Engineer: The target is a pyridoxamine 5'-phosphate oxidase putative domain-containing protein from Enterococcus durans, possibly just one domain of it: MAFLPPNKTKAEELLLANNLHPHSNYILASSRMNPVAKSATWLFLSARTSIITNLFEKPYCLVFIKDKIVAIKISGKASVTTYNKSDITNFSVKDGLNSTLIIDFLYRGEPISFYTHKNAGYRIAYSAENLKKLEMDSWQGYLRETE

The starting binder is a nanobody: EVQLVESGGGLVQPGGSLRLSCAASGRTSSINYMAWYRQAPGKGRELVAGINRNGNTLYADSVKGRFTISRDNAKNTLYLQMNSLRPEDTAVYYCVAKEIRSYGGREVNFGIRDYWGQGTLVTVSS

Computed backbone of the complex, before any changes:
């Protein structure tokens, strides 16, 4: 189904309504089924069942703060998930397909995965702009070059 | 239930100032975000300024530097100081509050209920 992403004003109202401060520290992203899921059989079946994969890929606004990452679901029933930095390990960012970045980490040992687009159309150009700022600031310190 | 009552609108000359107020009453403890929207004749509603309980603000580009939003959390009152008013600021101004629900610190339903005031007219004219 087509999803109309929020413009900058709506995205920033979303952060404010969740008592967050917007200052170029947020991006639009989609959740991913983690590729290290429990069963290799599911990996083979998911190639045949792409519809199931789409049901698990939900759009989010990800907010990066020095002590937490906040994931705000922006379609369907809205929800807010807070990932406290003290419980985050193995944070990584790598290139994905179709000009995406893949953002992975473990939260209390559980794999969490998102992807974001490096390129953005006019309506969501703010996300690509904020992505560049996150890259310049080592993702608010979550990304360690030598570790 | 939350009730919002705006006041402070009126007729003012270009370059003048007005201060709008919005008194919130009822179940206000769940209101994290309040905003001013406006609607000019023949146009849709647009955000003017917003503020959350922590004091973080957002302004439309057209009003930055001229308008200041503030809130008094103890009195549950929202303010909009409008300076250097222009004819294009002529509109009905609405106070808006958004109720956020918290589920034991896990999931929150964003924007479940919007509360709107009746609006107050601001006319900027020679």

Where do they meet?

Analyst: Nothing here is measured in a lab: the structures are predicted, and each outcome is judged from the computed interface. Numbering runs sequentially along each chain, without an antibody scheme.

The site spans a target helix, the loop after it, and a separate stretch around Lys77 to Ser79. Binder Tyr33 and Tyr37 hydrogen-bond to Glu13 on the helix, while binder Leu47, Leu58 and Ile100 rest along it. Binder Asn32, Asn52, Asn54 and Asn56 meet the loop at target Asn19 to His21, and CDR3 reaches the separate stretch. Each variant is compared with the incumbent, the best design so far.

Engineer: What does Arg53→Glu/Phe110→Tyr do, in CDR2 and CDR3?

Analyst: The modelled interface deteriorates sharply. In the starting binder, Arg53 only grazes target Asn19, and Phe110 lies against target Leu14 and Ala78. The variant has no reliable placement. A hydroxyl may be unwelcome beside those nonpolar side chains, but its effect cannot be separated from the charge reversal.

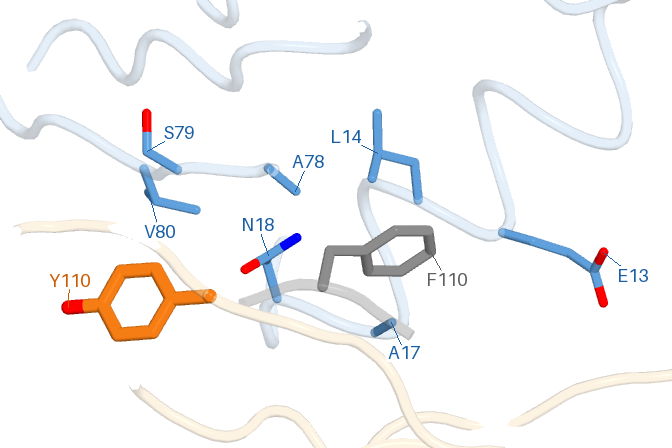
Phe110→Tyr near target Leu14, Ala78 and Val80, with the old side chain gray, the new one orange and target residues blue. In every panel, a dashed line is a polar contact in that particular model; a bond that most other predictions lack is treated as absent in the text.

Engineer: And Val108→Asn, in CDR3?

Analyst: The modelled interface improves, and this variant becomes the incumbent. Valine only brushes target Ser79 and Val80, whereas Asn108 forms a backbone-to-backbone hydrogen bond with Val80, on a target strand. Binder Glu107 gives up its contact with target Ser79. Since the new bond uses main-chain atoms, asparagine may help by letting the loop settle against the strand.

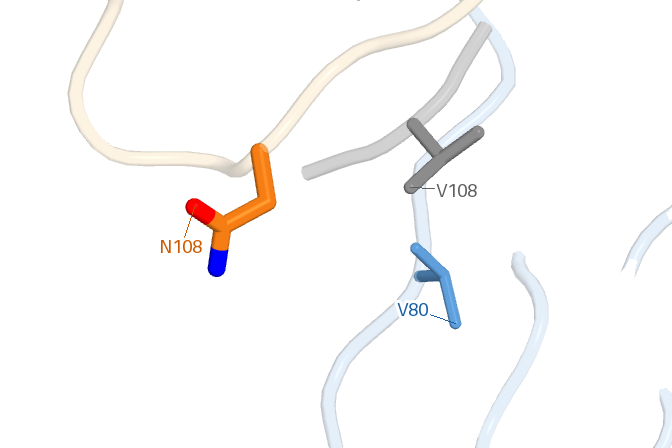
Val108→Asn beside target Val80.

Engineer: How does Ile100→Leu fare, also in CDR3?

Analyst: It brings a large deterioration in the modelled interface. Isoleucine sits against target Ala17, while leucine only skims Leu14, Ala17 and Asn18. Binder Asn54 gains contact with target Asn19, but binder Asn32 loses a hydrogen bond to the target's Ala17 backbone, and binder Asn109 leaves target Lys77. The two side chains are equal in size, so the position of the branch probably matters.

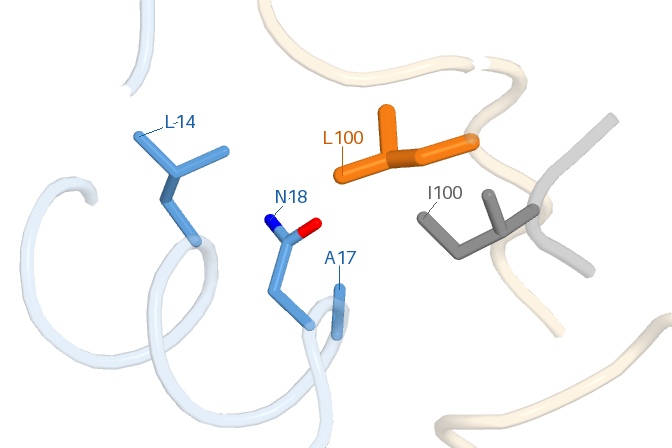
Ile100→Leu with target Leu14, Ala17 and Asn18.

Engineer: What about Tyr33→Phe, in CDR1?

Analyst: The modelled interface deteriorates severely. Tyr33 lies across target Glu13, Leu16 and Ala17 and hydrogen-bonds to Glu13. Phenylalanine keeps the ring, yet the model cannot place this variant with confidence. Only the hydroxyl is missing, which suggests that its bond to the acidic side chain is an anchor.

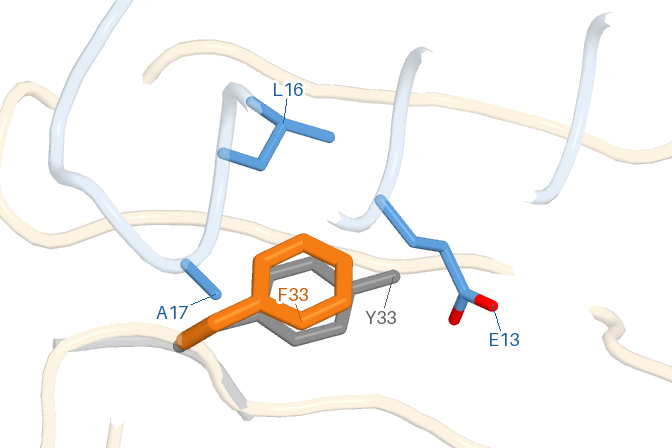
Tyr33→Phe with target Glu13, Leu16 and Ala17.

Engineer: Back in CDR3, what happens with Phe110→Lys?

Analyst: The modelled interface gets much worse. In the incumbent, Phe110 nestles among target Leu14, Ile72, Ala78, Ser79 and Val80, with a main-chain hydrogen bond to Ala78. Lysine merely grazes Ala78 and Ser79. Binder Asn108 also loses its bond to target Val80, and binder Asn109 its contact with target Lys77. A flexible, charged chain seems a poor substitute for a ring in this largely hydrophobic patch.

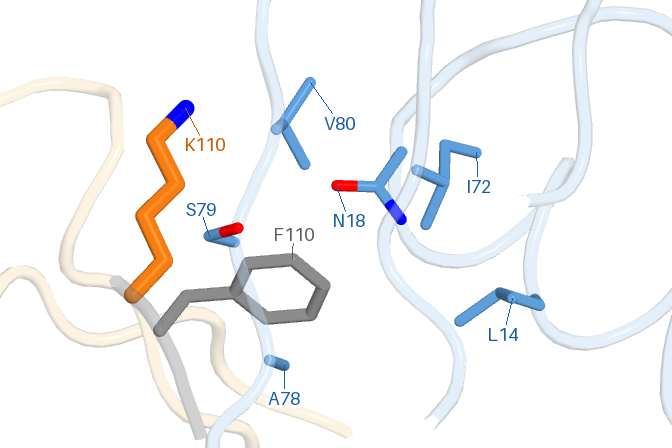
Phe110→Lys with target Leu14, Ile72, Ala78, Ser79 and Val80.

Engineer: And the CDR3 pair Ile100→Glu/Phe110→Arg?

Analyst: The modelled interface deteriorates heavily, and the binder shifts. Glu100 finds no lasting partner where isoleucine meets target Ala17, and Arg110 keeps only target Val80 from the ring's surroundings. Binder Asn52 and Leu58 gain contacts with target Asn19 and Glu13, respectively, but binder Asn32, Asn108 and Asn109 all lose interactions. Putting charges at two nonpolar contacts is a plausible cause, though neither swap is isolated.

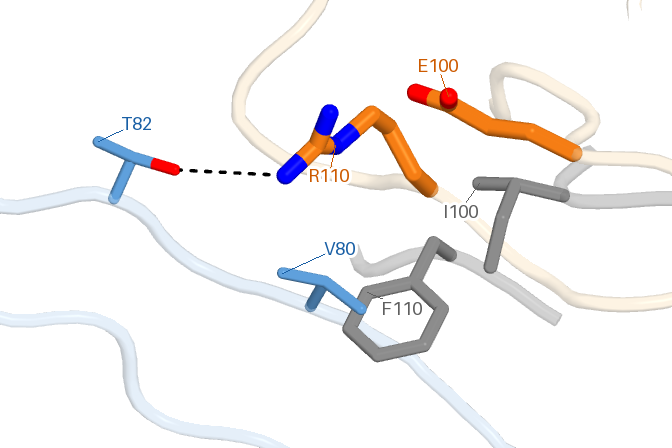
Ile100→Glu/Phe110→Arg with target Val80 and Thr82.

Engineer: What does Asn109→Lys do in the same loop?

Analyst: The modelled interface is essentially unchanged, so the incumbent stays. Asn109 touches target Lys77 and hydrogen-bonds to the backbone of target Ala78, while lysine makes only glancing contact with Ala78 and Ser79. Those interactions are apparently dispensable, or offset by something the contacts do not reveal.

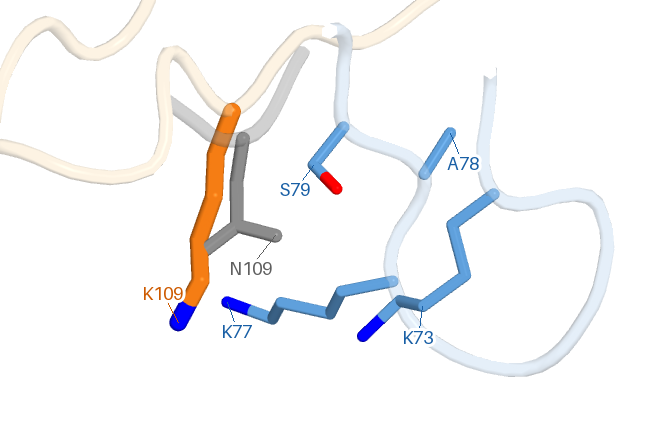
Asn109→Lys with target Lys73, Lys77, Ala78 and Ser79.

Engineer: How about Asn56→Val, in CDR2?

Analyst: A steep deterioration of the modelled interface follows. Asn56 rests against target His21, and with valine no dependable pose emerges. A branched, nonpolar side chain may suit the histidine less well or alter the CDR2 turn, but that modest contact does not explain so large an effect.

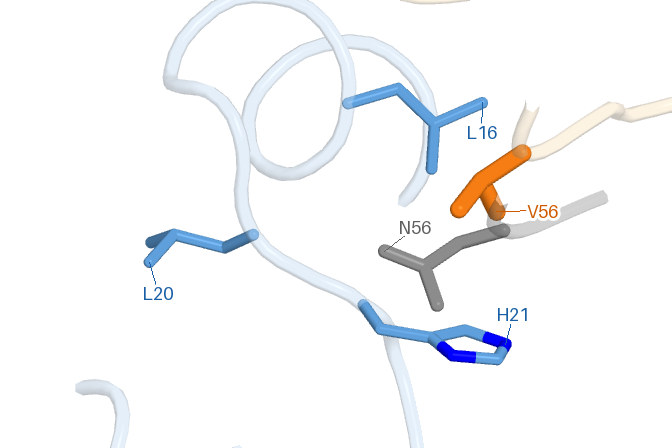
Asn56→Val with target Leu16, Leu20 and His21.

Engineer: What comes of Asn32→Trp, in CDR1?

Analyst: The modelled interface deteriorates greatly. The incumbent's Asn32 hydrogen-bonds to the backbone of target Ala17, near the end of the helix. With tryptophan, the binder's position becomes uncertain. A small amide is well suited to bonding with exposed backbone, and a bulky indole probably cannot adopt the same geometry.

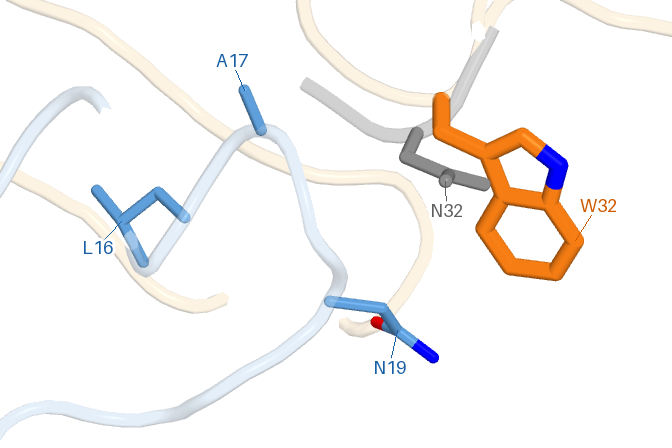
Asn32→Trp with target Leu16, Ala17 and Asn19.

Engineer: And Asn32→Tyr/Ala35→Ile, both in CDR1?

Analyst: This pair leaves the modelled interface far worse. It replaces the amide that bonds to target Ala17 and enlarges binder Ala35, which just reaches target Glu13. No trustworthy pose results. Crowding at position 32 would agree with the tryptophan variant, but isoleucine could also disturb the bonds around Glu13.

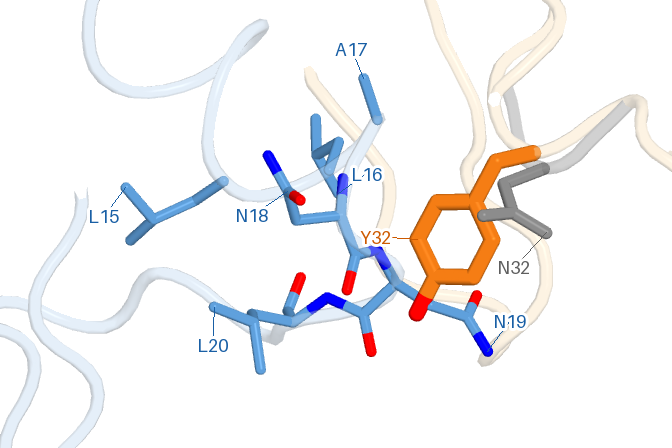
Asn32→Tyr with the target stretch from Leu15 to Leu20.

Engineer: What about Phe110→Ser, in CDR3?

Analyst: The modelled interface deteriorates by a wide margin. Serine holds no stable contact with the target patch that phenylalanine fills. Binder Ile100 comes off target Ala17 and binder Asn108 loses its bond to target Val80, although binder Leu58 picks up target Glu13. Serine is small and neutral, so the problem it shares with lysine is likely the missing hydrophobic ring.

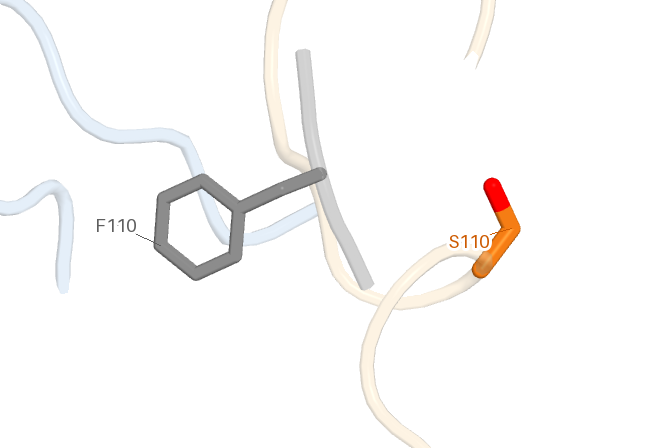
Phe110→Ser, with no target residue near enough to be drawn.

Engineer: How does Asn52→Met turn out, in CDR2?

Analyst: There is a major deterioration in the modelled interface. Asn52 leans on target Leu16 and hydrogen-bonds to the backbone of target Leu20. Methionine could in principle pack against a leucine, but it is longer and its side chain cannot donate that bond. This may be why the variant has no convincing placement.

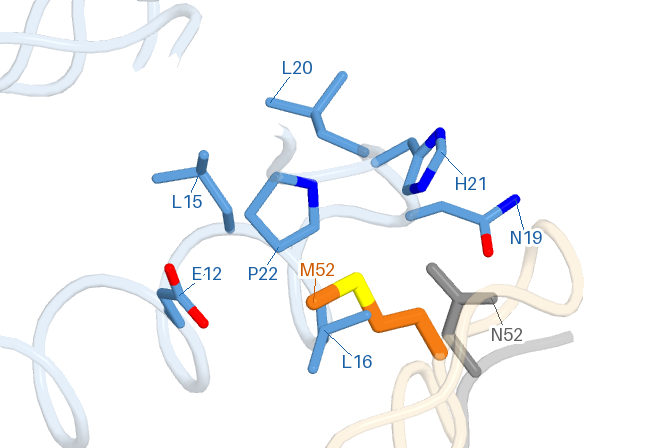
Asn52→Met with target Leu16, Asn19, Leu20 and His21.

Engineer: And Ile100→Phe, in CDR3?

Analyst: The modelled interface deteriorates sharply. Isoleucine's packing against target Ala17 gives way to a faint touch on Asn18. Binder Leu58 gains target Glu13, but binder Asn32 loses its bond to Ala17, and binder Asn109 and Phe110 lose target Lys77 and Ile72, respectively. Together with leucine, this suggests that hydrophobicity is insufficient here without isoleucine's shape.

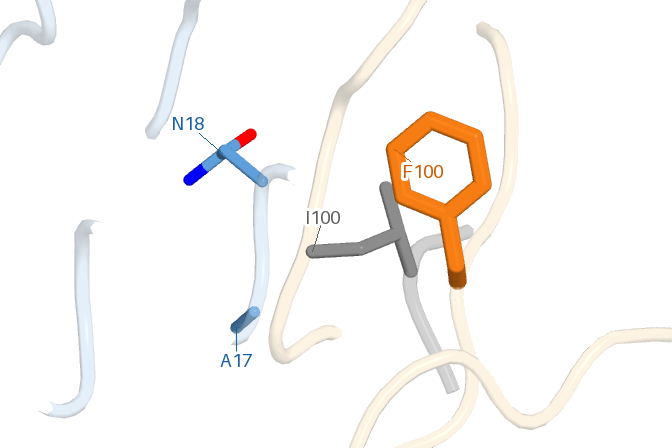
Ile100→Phe with target Ala17 and Asn18.

Engineer: What does Asn109→Glu/Gly111→Ser do, again in CDR3?

Analyst: The modelled interface improves, and both swaps join Asn108 in the new incumbent. Glu109 keeps the contact with target Lys77 but drops the hydrogen bond to Ala78. Neither glycine nor serine at binder position 111 holds a steady contact, while binder Asn108 now also packs against target Val80. Glutamate may complement the lysine's positive charge, although no salt bridge is predicted and Lys109 is tolerated. Serine might instead stiffen the loop. Neither swap can take the credit alone.

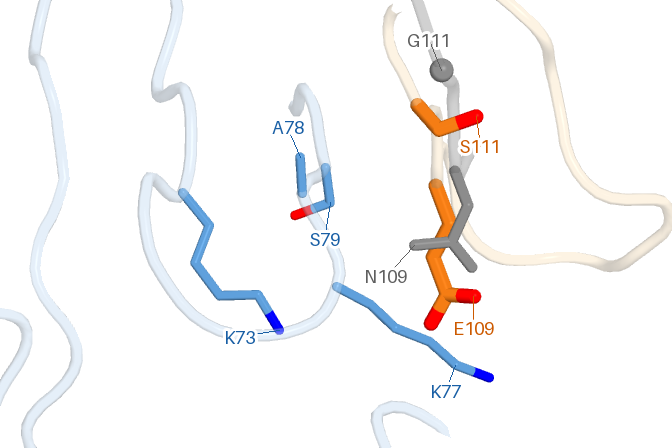
Asn109→Glu/Gly111→Ser with target Lys73, Lys77, Ala78 and Ser79.

Engineer: What about Asn56→Met/Leu58→Phe, in CDR2?

Analyst: The modelled interface comes out much worse. In the incumbent, Asn56 meets target His21, and Leu58 lies on target Glu12 and Leu16. With both enlarged, the model finds no reliable arrangement. The added bulk may not fit, though the earlier valine variant suggests that losing Asn56 could be enough.

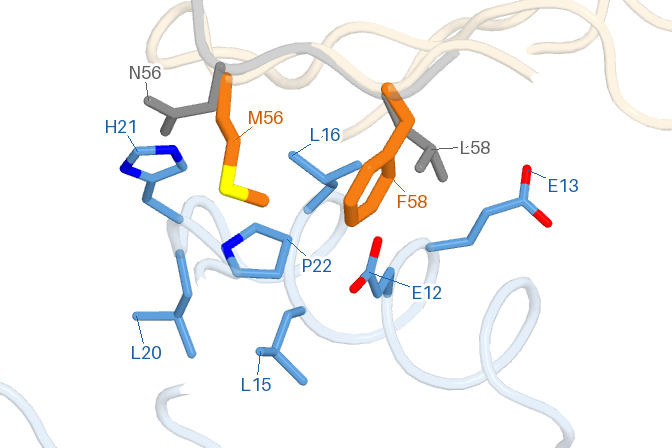
Asn56→Met/Leu58→Phe with target Glu12, Leu16 and His21.

Engineer: And Tyr33→Ile, in CDR1?

Analyst: It causes a large deterioration of the modelled interface. Isoleucine has neither the hydroxyl that bonds to target Glu13 nor the ring that covers Leu16 and Ala17, and the binder's placement is unresolved. As with phenylalanine, a purely nonpolar side chain appears inadequate.

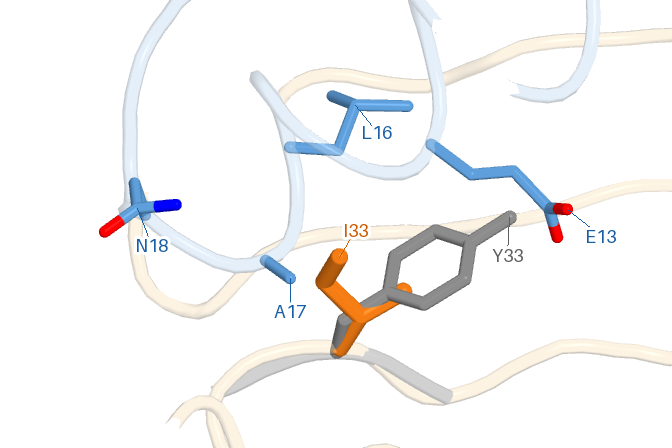
Tyr33→Ile with target Glu13, Leu16, Ala17 and Asn18.

Engineer: Which design is best overall?

Analyst: The one carrying Val108→Asn/Asn109→Glu/Gly111→Ser. Its modelled interface is far better than the starting design's and is predicted with moderate confidence. Its sequence is: EVQLVESGGGLVQPGGSLRLSCAASGRTSSINYMAWYRQAPGKGRELVAGINRNGNTLYADSVKGRFTISRDNAKNTLYLQMNSLRPEDTAVYYCVAKEIRSYGGRENEFSIRDYWGQGTLVTVSS

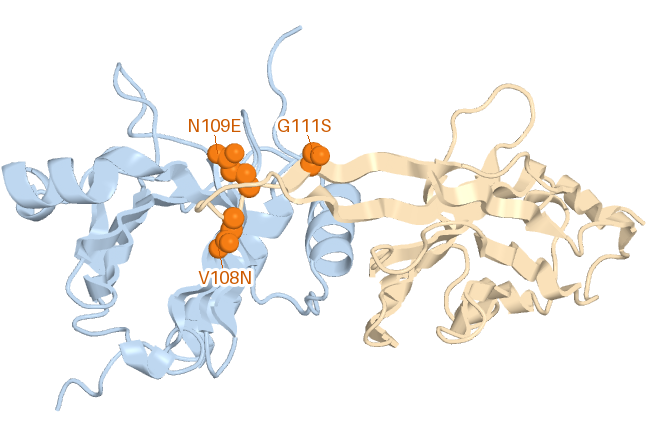
The whole final complex, with the target pale blue, the binder pale orange and side chains that differ from the start as orange spheres.

Engineer: So what does this target want from a binder?

Analyst: Along the helix, the predictions favor tyrosine at binder position 33, bonding to target Glu13, and isoleucine at 100, against target Ala17. Where the helix runs into the loop, they favor small amides: binder Asn32 and Asn52 for the target backbone, and Asn56 beside target His21. Binder Tyr37, Leu47, Asn54 and Leu58 also make contacts, but none is varied alone.

On the strand side, they favor phenylalanine at binder position 110, among target Leu14, Ile72, Ala78 and Val80, and asparagine at 108, pairing its backbone with target Val80. Binder position 109 is more tolerant, with glutamate favored in combination with Ser111.

The predictions argue against removing the Tyr33 hydroxyl, reshaping Ile100, replacing Phe110 with a charged or small polar residue, or putting hydrophobic side chains in place of Asn32, Asn52 or Asn56.